# Side-chain replacements in a minibinder against a Sanguibacter acetyltransferase

The starting design is a 68-residue, three-helix minibinder that rests its second and third helices on a GNAT family acetyltransferase from Sanguibacter. Every structure and binding effect described here comes from computation, not experiment.

Target sequence: MSIEFVLLSEHPEHADVCAAWSFGLWGSQSSSTLARAVAKFTPHEDTDADDASLETVVAVKHGRAIGMASLWPSDLPDRPDLSPWMAAMFVHEEHRDLGLATRLGREVEDLARARGVGTLYLVTEHAELLYLKSGWRVVDRVTTVLGPAALMTKTL

Starting binder: LNAEIRRLARRIREGDFTPNQRDFFEDILQGVIRYASNPLKDPQSLEEFEDFLQRLIERDLARNAAAR

Co-folded model of the target and the binder:
Amino acid sequence: MSIEFVLLSEHPEHADVCAAWSFGLWGSQSSSTLARAVAKFTPHEDTDADDASLETVVAVKHGRAIGMASLWPSDLPDRPDLSPWMAAMFVHEEHRDLGLATRLGREVEDLARARGVGTLYLVTEHAELLYLKSGWRVVDRVTTVLGPAALMTKTL
Amino acid sequence: LNAEIRRLARRIREGDFTPNQRDFFEDILQGVIRYASNPLKDPQSLEEFEDFLQRLIERDLARNAAAR
């Protein structure tokens, strides 16, 4: 019960580790740079405050970030018609048996509901069963640089 | 296998850091290791990622020295 869920915009001390997790996992497949990953997780003076769909929820235990999940306006380059996305889901290896991915997903869904979002999207190579159990459904099969993936949606 | 990753791991282990600082650097190092393990990695981007962690380490060593 010592796990807290915080918004990265209110707790920017976690931005660099979130960027490192994201770039380490997906940087090679997105053609992204480290600088762009850092920018996604770092508050910007130039960022339009109206972009309410850009936020990261961070799970924190004893002052340490142990997981994250994000609400993003875009994810798959080939599907600019779909928005918003649950993206950048990561749970630290030492905490993967605590149901933390499900809890982070719920936090992102609640954030999206609070912002008036009716439908969320995600893409996953390896976590389809986790999301099926959480009420997501598969709406397409796609290929990323990491292989076959499910494009999934959830009505909020 | 990567000599720079091994050097960074040693700096984190042997540096004068608080437990929270060490955990923070170790988490970033895991990001570097994951990127380095990807067969589609860009070598220049790997170098930039390694440099990113190096600069954070140096920042906190300087902060710790100033606090003495």

From binder helix 2, Phe24 and Ile28 lie against the target's helical Val17, while Asp27 reaches target Arg64 and His92. From helix 3, Phe49 covers target Ala20, Phe23 and Leu34, and Phe52 meets target Asp16, Leu34 and Val38. Between these helices, binder Tyr35 and Asn38 touch a target loop at Ser28.

Each trial alters the working design, meaning the best binder so far, and is compared with it. Replacements always refer to binder residues.

## Trial 1: Asn38Asp

What does Asn38Asp do to the binder's affinity for the target?

Prediction: Nothing meaningful. Asparagine in this loop hydrogen-bonds to target Ser28 and rests against it. Aspartate loses the packing but keeps the bond, which may be the part that matters. The starting design remains the working design.

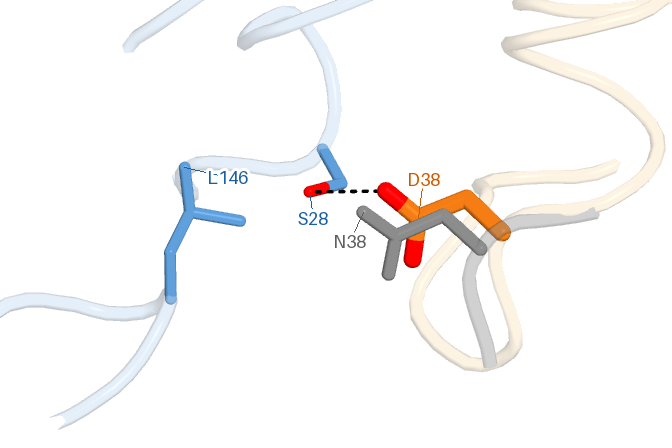
Asn38Asp beside target Ser28 and Leu146, with the old side chain gray, the new one orange and target residues blue. Here and below, any dashes link polar atoms that lie close in one sampled model; the text counts only contacts that most of the models share.

## Trial 2: Asp23Met/Arg59Tyr

How would Asp23Met/Arg59Tyr change the binder's engagement with the target?

Prediction: It weakens engagement greatly, leaving no reliable bound pose. Asp23 in helix 2 lies against target Arg64, and Arg59 in helix 3 grazes target Asp16. Each replacement removes a charge from beside an opposite one, so either could be responsible. Neither is kept.

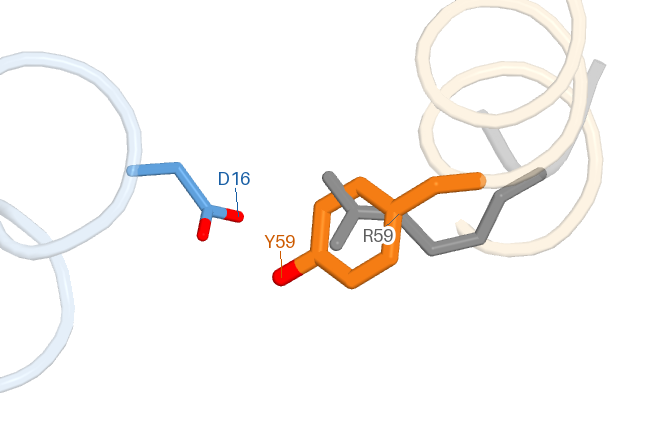
Arg59Tyr near target Asp16, with the variant overlaid on the earlier design's pose.

## Trial 3: Ile28Val/Phe49Tyr

Would Ile28Val/Phe49Tyr help or hurt the interaction with the target?

Prediction: Hurt, badly; the binder has no convincing placement. Valine shortens a side chain that covers target Val17 and Ala20, while tyrosine brings a hydroxyl to the nonpolar patch of target Ala20, Phe23 and Leu34. Either could spoil a close fit, and both are dropped.

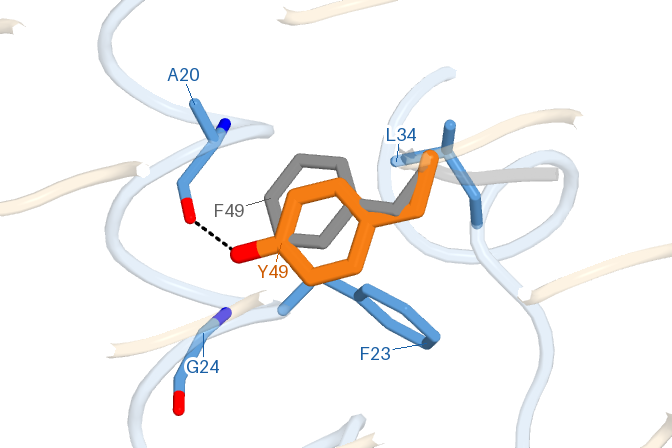
Phe49Tyr among target Ala20, Phe23, Gly24 and Leu34.

## Trial 4: Asp23Glu/Glu48Tyr

What does Asp23Glu/Glu48Tyr do to affinity?

Prediction: Lowers it sharply, and the pose becomes uncertain. Glutamate preserves the negative charge beside target Arg64, and Glu48 in helix 3 only brushes target Leu34 to begin with. These contacts do not explain so large a loss. The working design stands.

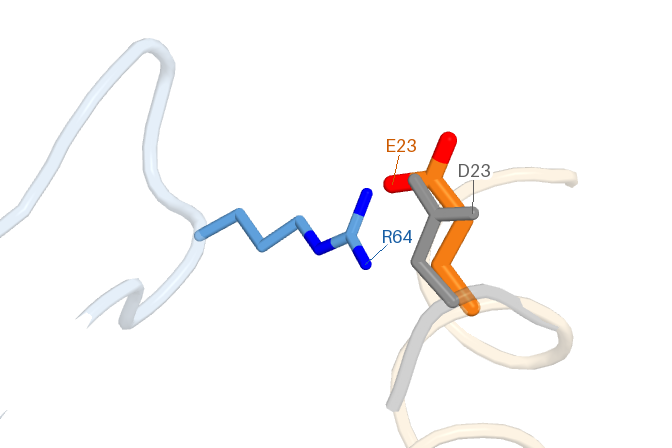
Asp23Glu next to target Arg64.

## Trial 5: Asp27Tyr/Phe49Val

How would Asp27Tyr/Phe49Val change engagement?

Prediction: It weakens engagement severely, with no dependable pose. Asp27 forms a salt bridge with target Arg64 and a hydrogen bond with target His92, and uncharged tyrosine cannot supply that bridge. Valine also offers much less surface than Phe49. The two effects cannot be separated, and the pair is discarded.

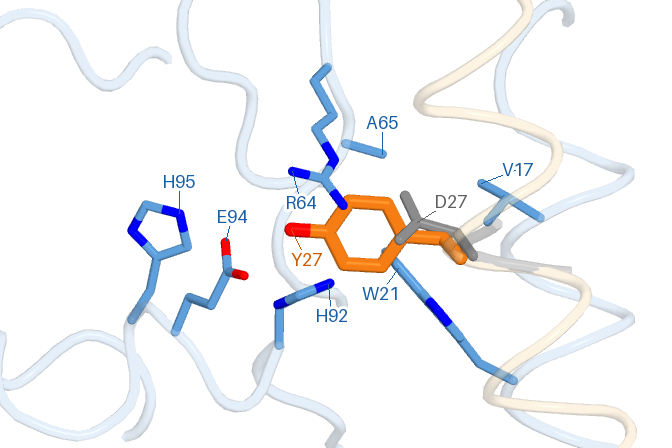
Asp27Tyr near target Val17, Arg64 and His92, with the variant superimposed on the earlier pose.

## Trial 6: Ile28Phe

Would Ile28Phe help or hurt the interaction?

Prediction: Hurt, by a wide margin, and no clear binding arrangement emerges. Isoleucine sits against Val17 and Ala20 on the target helix. Phenylalanine is also hydrophobic, so the likely problem is shape: a rigid ring may not fit this space. Ile28 stays.

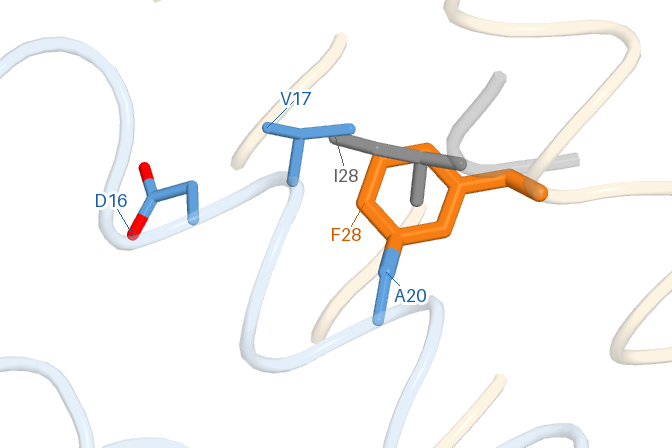
Ile28Phe facing target Asp16, Val17 and Ala20.

## Trial 7: Arg34Ser/Leu56Phe

What does Arg34Ser/Leu56Phe do to affinity?

Prediction: Lowers it greatly, leaving the pose unresolved. Arg34 in helix 2 lies along target Gly24, Leu25 and Phe90, close to the like charge of target Arg96. Serine would relieve any repulsion but give up the packing, and phenylalanine may crowd the spot where Leu56 meets target Asp16. Neither is carried forward.

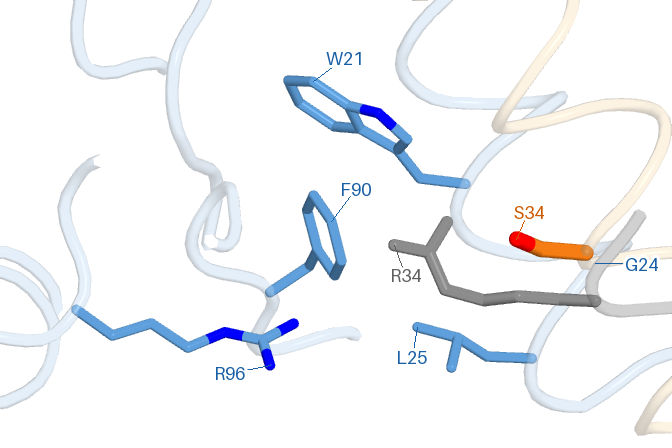
Arg34Ser near target Gly24, Leu25, Phe90 and Arg96, with the variant placed on the earlier pose.

## Trial 8: Phe24Leu/Phe49Lys

How would Phe24Leu/Phe49Lys change engagement?

Prediction: It weakens engagement drastically, and the binder cannot be placed reliably. Leucine removes the ring lying on target Val17, and lysine puts a charge where Phe49 covers target Ala20, Phe23 and Leu34. Burying a charge is usually costly, though either replacement could contribute. Both are rejected.

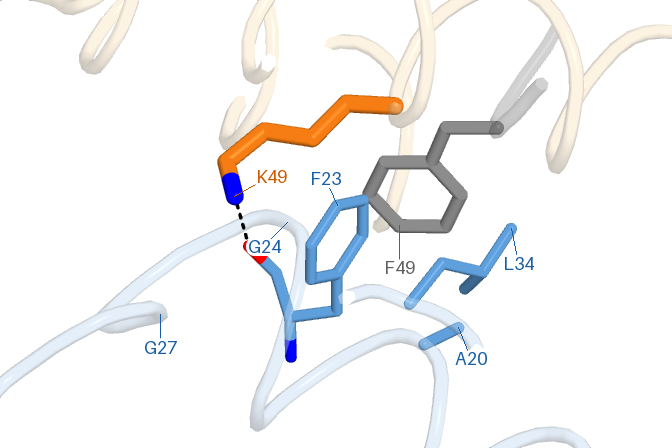
Phe49Lys among target Ala20, Phe23, Gly24, Gly27 and Leu34.

## Trial 9: Phe24Ile

Would Phe24Ile help or hurt the interaction?

Prediction: Hurt, considerably, with no trustworthy pose. Only the side chain on target Val17 changes, and it remains nonpolar. The inference is that this position needs the reach or flat face of an aromatic ring. Phe24 stays.

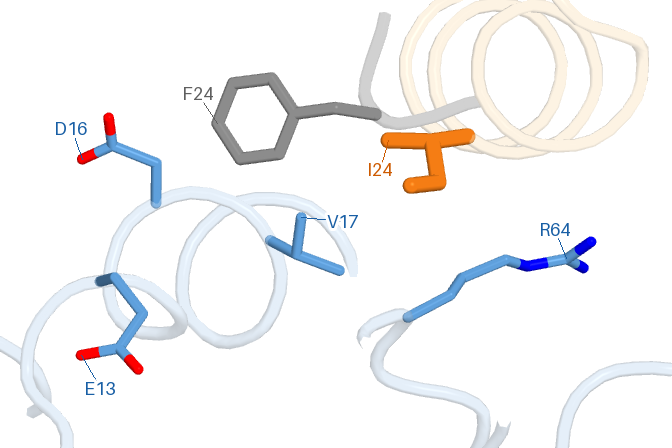
Phe24Ile near target Glu13, Asp16, Val17 and Arg64.

## Trial 10: Phe24Pro/Arg59Tyr

What does Phe24Pro/Arg59Tyr do to affinity?

Prediction: Lowers it steeply, and the pose is in doubt. Proline takes the ring off target Val17 and may distort binder helix 2, since it cannot donate a backbone hydrogen bond. Tyrosine removes the positive charge near target Asp16. Their shares of the loss are unknown, and neither is kept.

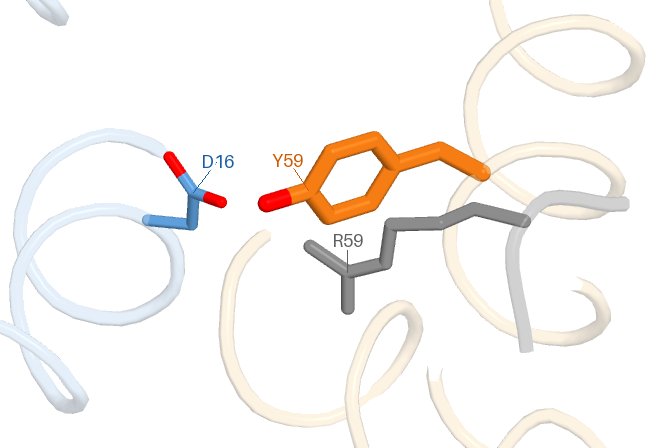
Arg59Tyr beside target Asp16, with the variant mapped onto the earlier pose.

## Trial 11: Phe52Trp

How would Phe52Trp change engagement?

Prediction: It strengthens engagement greatly. Tryptophan keeps phenylalanine's contacts with target Asp16, Leu34 and Val38 and also reaches target Ala20. Its larger double ring probably fills space left open between these helical target residues. The Trp52 variant becomes the working design.

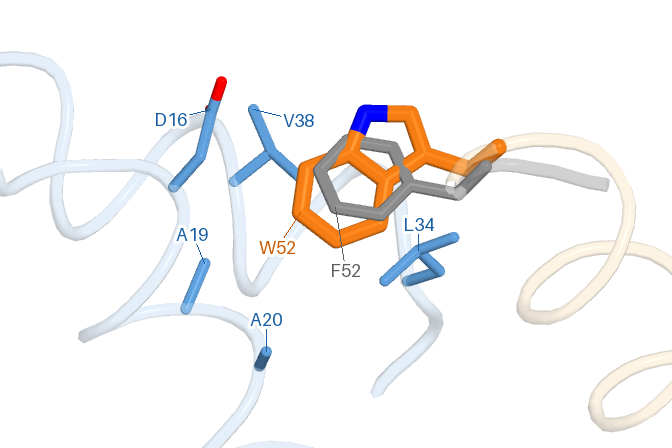
Phe52Trp against target Asp16, Ala19, Ala20, Leu34 and Val38.

## Trial 12: Asn20Leu/Asp23Gly

Would Asn20Leu/Asp23Gly help or hurt the interaction?

Prediction: Neither, really. Asn20 in helix 2 just skims target His62, whereas leucine settles on target Gly63 and Arg64. Glycine, meanwhile, gives up most of Asp23's contact with that arginine. Gain and loss may cancel, or both may be minor. The working design is unchanged.

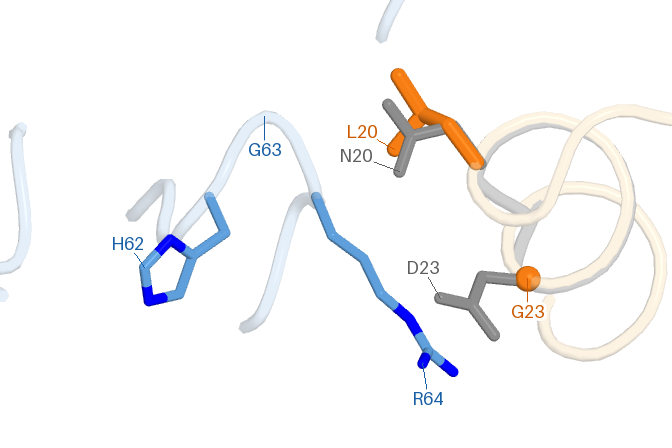
Asn20Leu and Asp23Gly beside target His62, Gly63 and Arg64.

## Trial 13: Gly31Ala/Asn38Asp

What does Gly31Ala/Asn38Asp do to affinity?

Prediction: Raises it. Gly31 in helix 2 hardly reaches target Ala20 and Gly24, while alanine's methyl group rests on Ala20. Asp38, like asparagine, hydrogen-bonds to target Ser28 and lies against it. Elsewhere, binder Phe49 gains contact with target Gly24, and binder Arg59 forms a salt bridge with target Asp16.

Alanine could both fill a gap and steady the helix, and Asn38Asp makes little difference in trial 1. That trial lacks Trp52, however, and Gly31Ala is not tested alone, so the credit goes to the pair. Both join the working design.

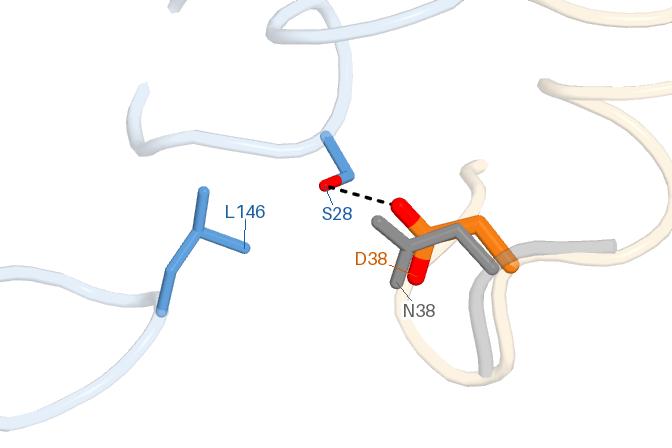
Asn38Asp near target Ser28 and Leu146.

## Trial 14: Leu40Lys

How would Leu40Lys change engagement?

Prediction: It leaves engagement essentially unchanged. Leucine in this loop makes glancing contact with target Ser28, and lysine instead hydrogen-bonds to the backbone of target Val145. A flexible side chain may gain little from a bond that water could also supply. Leu40 stays.

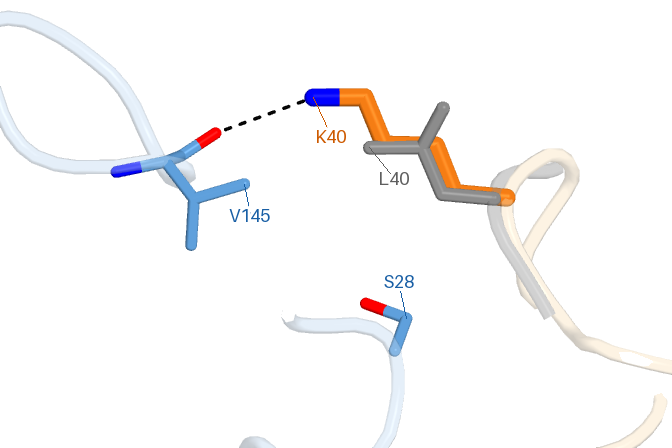
Leu40Lys with target Ser28 and Val145.

## Trial 15: Phe24Leu/Phe49Leu

Would Phe24Leu/Phe49Leu help or hurt the interaction?

Prediction: Hurt, severely; no credible pose remains. One ring is taken from target Val17 and the other from target Ala20, Phe23, Gly24 and Leu34. Leucine preserves hydrophobicity but probably covers too little surface, at one site or both. The phenylalanines are retained.

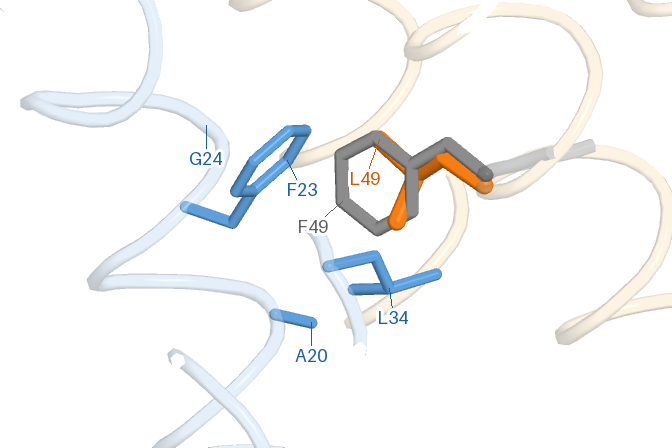
Phe49Leu facing target Ala20, Phe23, Gly24 and Leu34.

## Trial 16: Ala3Pro

What does Ala3Pro do to affinity?

Prediction: Nothing meaningful; affinity holds steady. Neither residue makes lasting contact with the target. Position 3 lies near the start of helix 1, where proline is often tolerated. The working design keeps alanine.

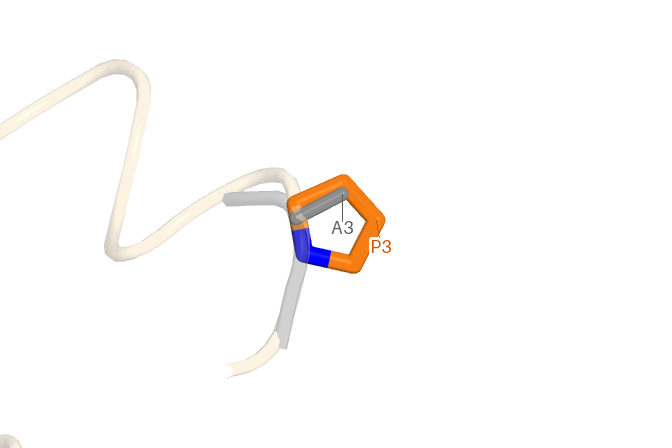
Ala3Pro, with no target residue close enough to be drawn.

## Trial 17: Arg59Leu

How would Arg59Leu change engagement?

Prediction: It weakens engagement greatly, and the binder has no settled position. In the working design, Arg59 forms a salt bridge with target Asp16, which leucine cannot do. This suggests that the positive charge matters, in keeping with the losses for both pairs containing Arg59Tyr. Arginine stays.

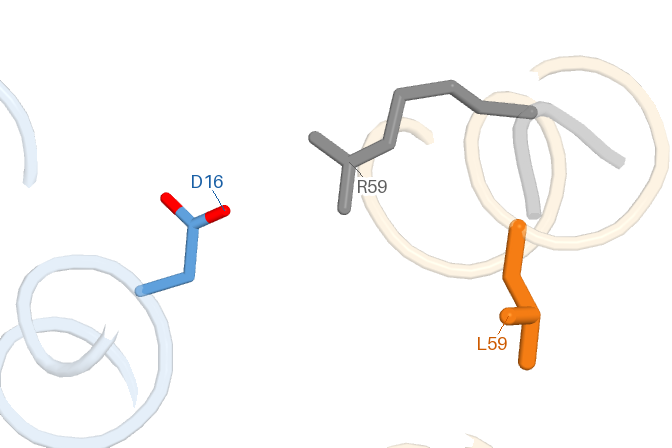
Arg59Leu near target Asp16, with the variant overlaid on the earlier pose.

## Trial 18: Asp38Thr

Would Asp38Thr help or hurt the interaction?

Prediction: Hurt, substantially. Aspartate hydrogen-bonds to target Ser28 and sits against it, while threonine loses the bond and scarcely touches the serine. Asparagine and aspartate have a similar reach, which the shorter, branched threonine apparently lacks. Asp38 is retained.

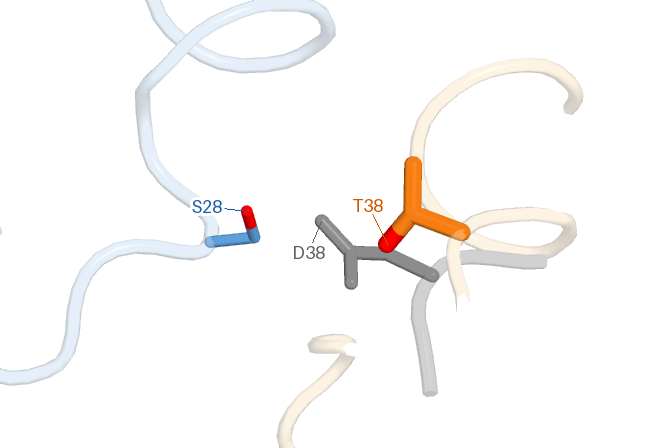
Asp38Thr beside target Ser28.

## Trial 19: Ala31Tyr

What does Ala31Tyr do to affinity?

Prediction: Lowers it sharply, leaving no reliable pose. Alanine lies directly on target Ala20. A space that accepts glycine or alanine probably has no room for tyrosine's ring. Ala31 stays.

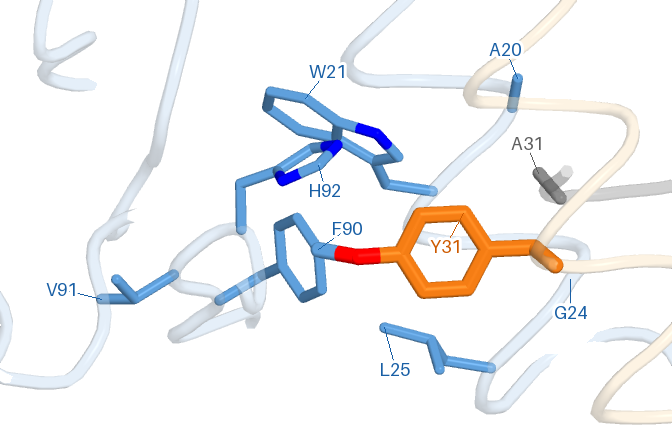
Ala31Tyr among target Ala20, Trp21, Gly24, Leu25, Phe90 and His92.

## The final design

The best design overall comes from trial 13 and carries Gly31Ala/Asn38Asp/Phe52Trp. Its modelled interface is well defined, and it is predicted to bind far better than the starting design.

Final binder: LNAEIRRLARRIREGDFTPNQRDFFEDILQAVIRYASDPLKDPQSLEEFEDWLQRLIERDLARNAAAR

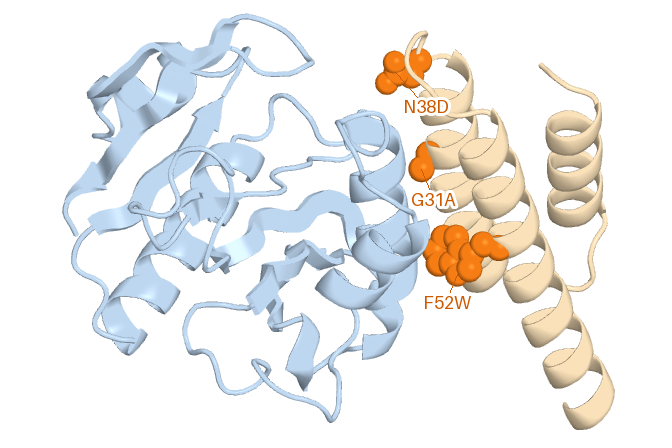
The final complex, with the target pale blue, the binder pale orange and side chains that differ from the start as orange spheres.

## What this target wants from a binder

The predictions favor closely fitted nonpolar side chains along the target helix bearing Val17, Ala20 and Phe23. On the binder, that means phenylalanine at 24, isoleucine at 28, a small residue such as alanine at 31, and tryptophan at 52, the clearest single gain. Phe49 also looks worth keeping, although it is only ever replaced alongside another residue.

Around this core, they favor complementary polar groups: binder Arg59 opposite target Asp16, and aspartate or asparagine at 38 to hydrogen-bond with target Ser28. Binder Asp27 pairs with target Arg64 and His92, and binder Arg34 and Tyr35 add packing, though none of these three is tested alone.

The predictions argue against trading the ring at binder position 24 for a smaller side chain, placing rings at 28 or 31, removing the charge at 59, or using threonine at 38. Peripheral contacts from binder positions 20 and 40 bring no predicted gain in the variants tried.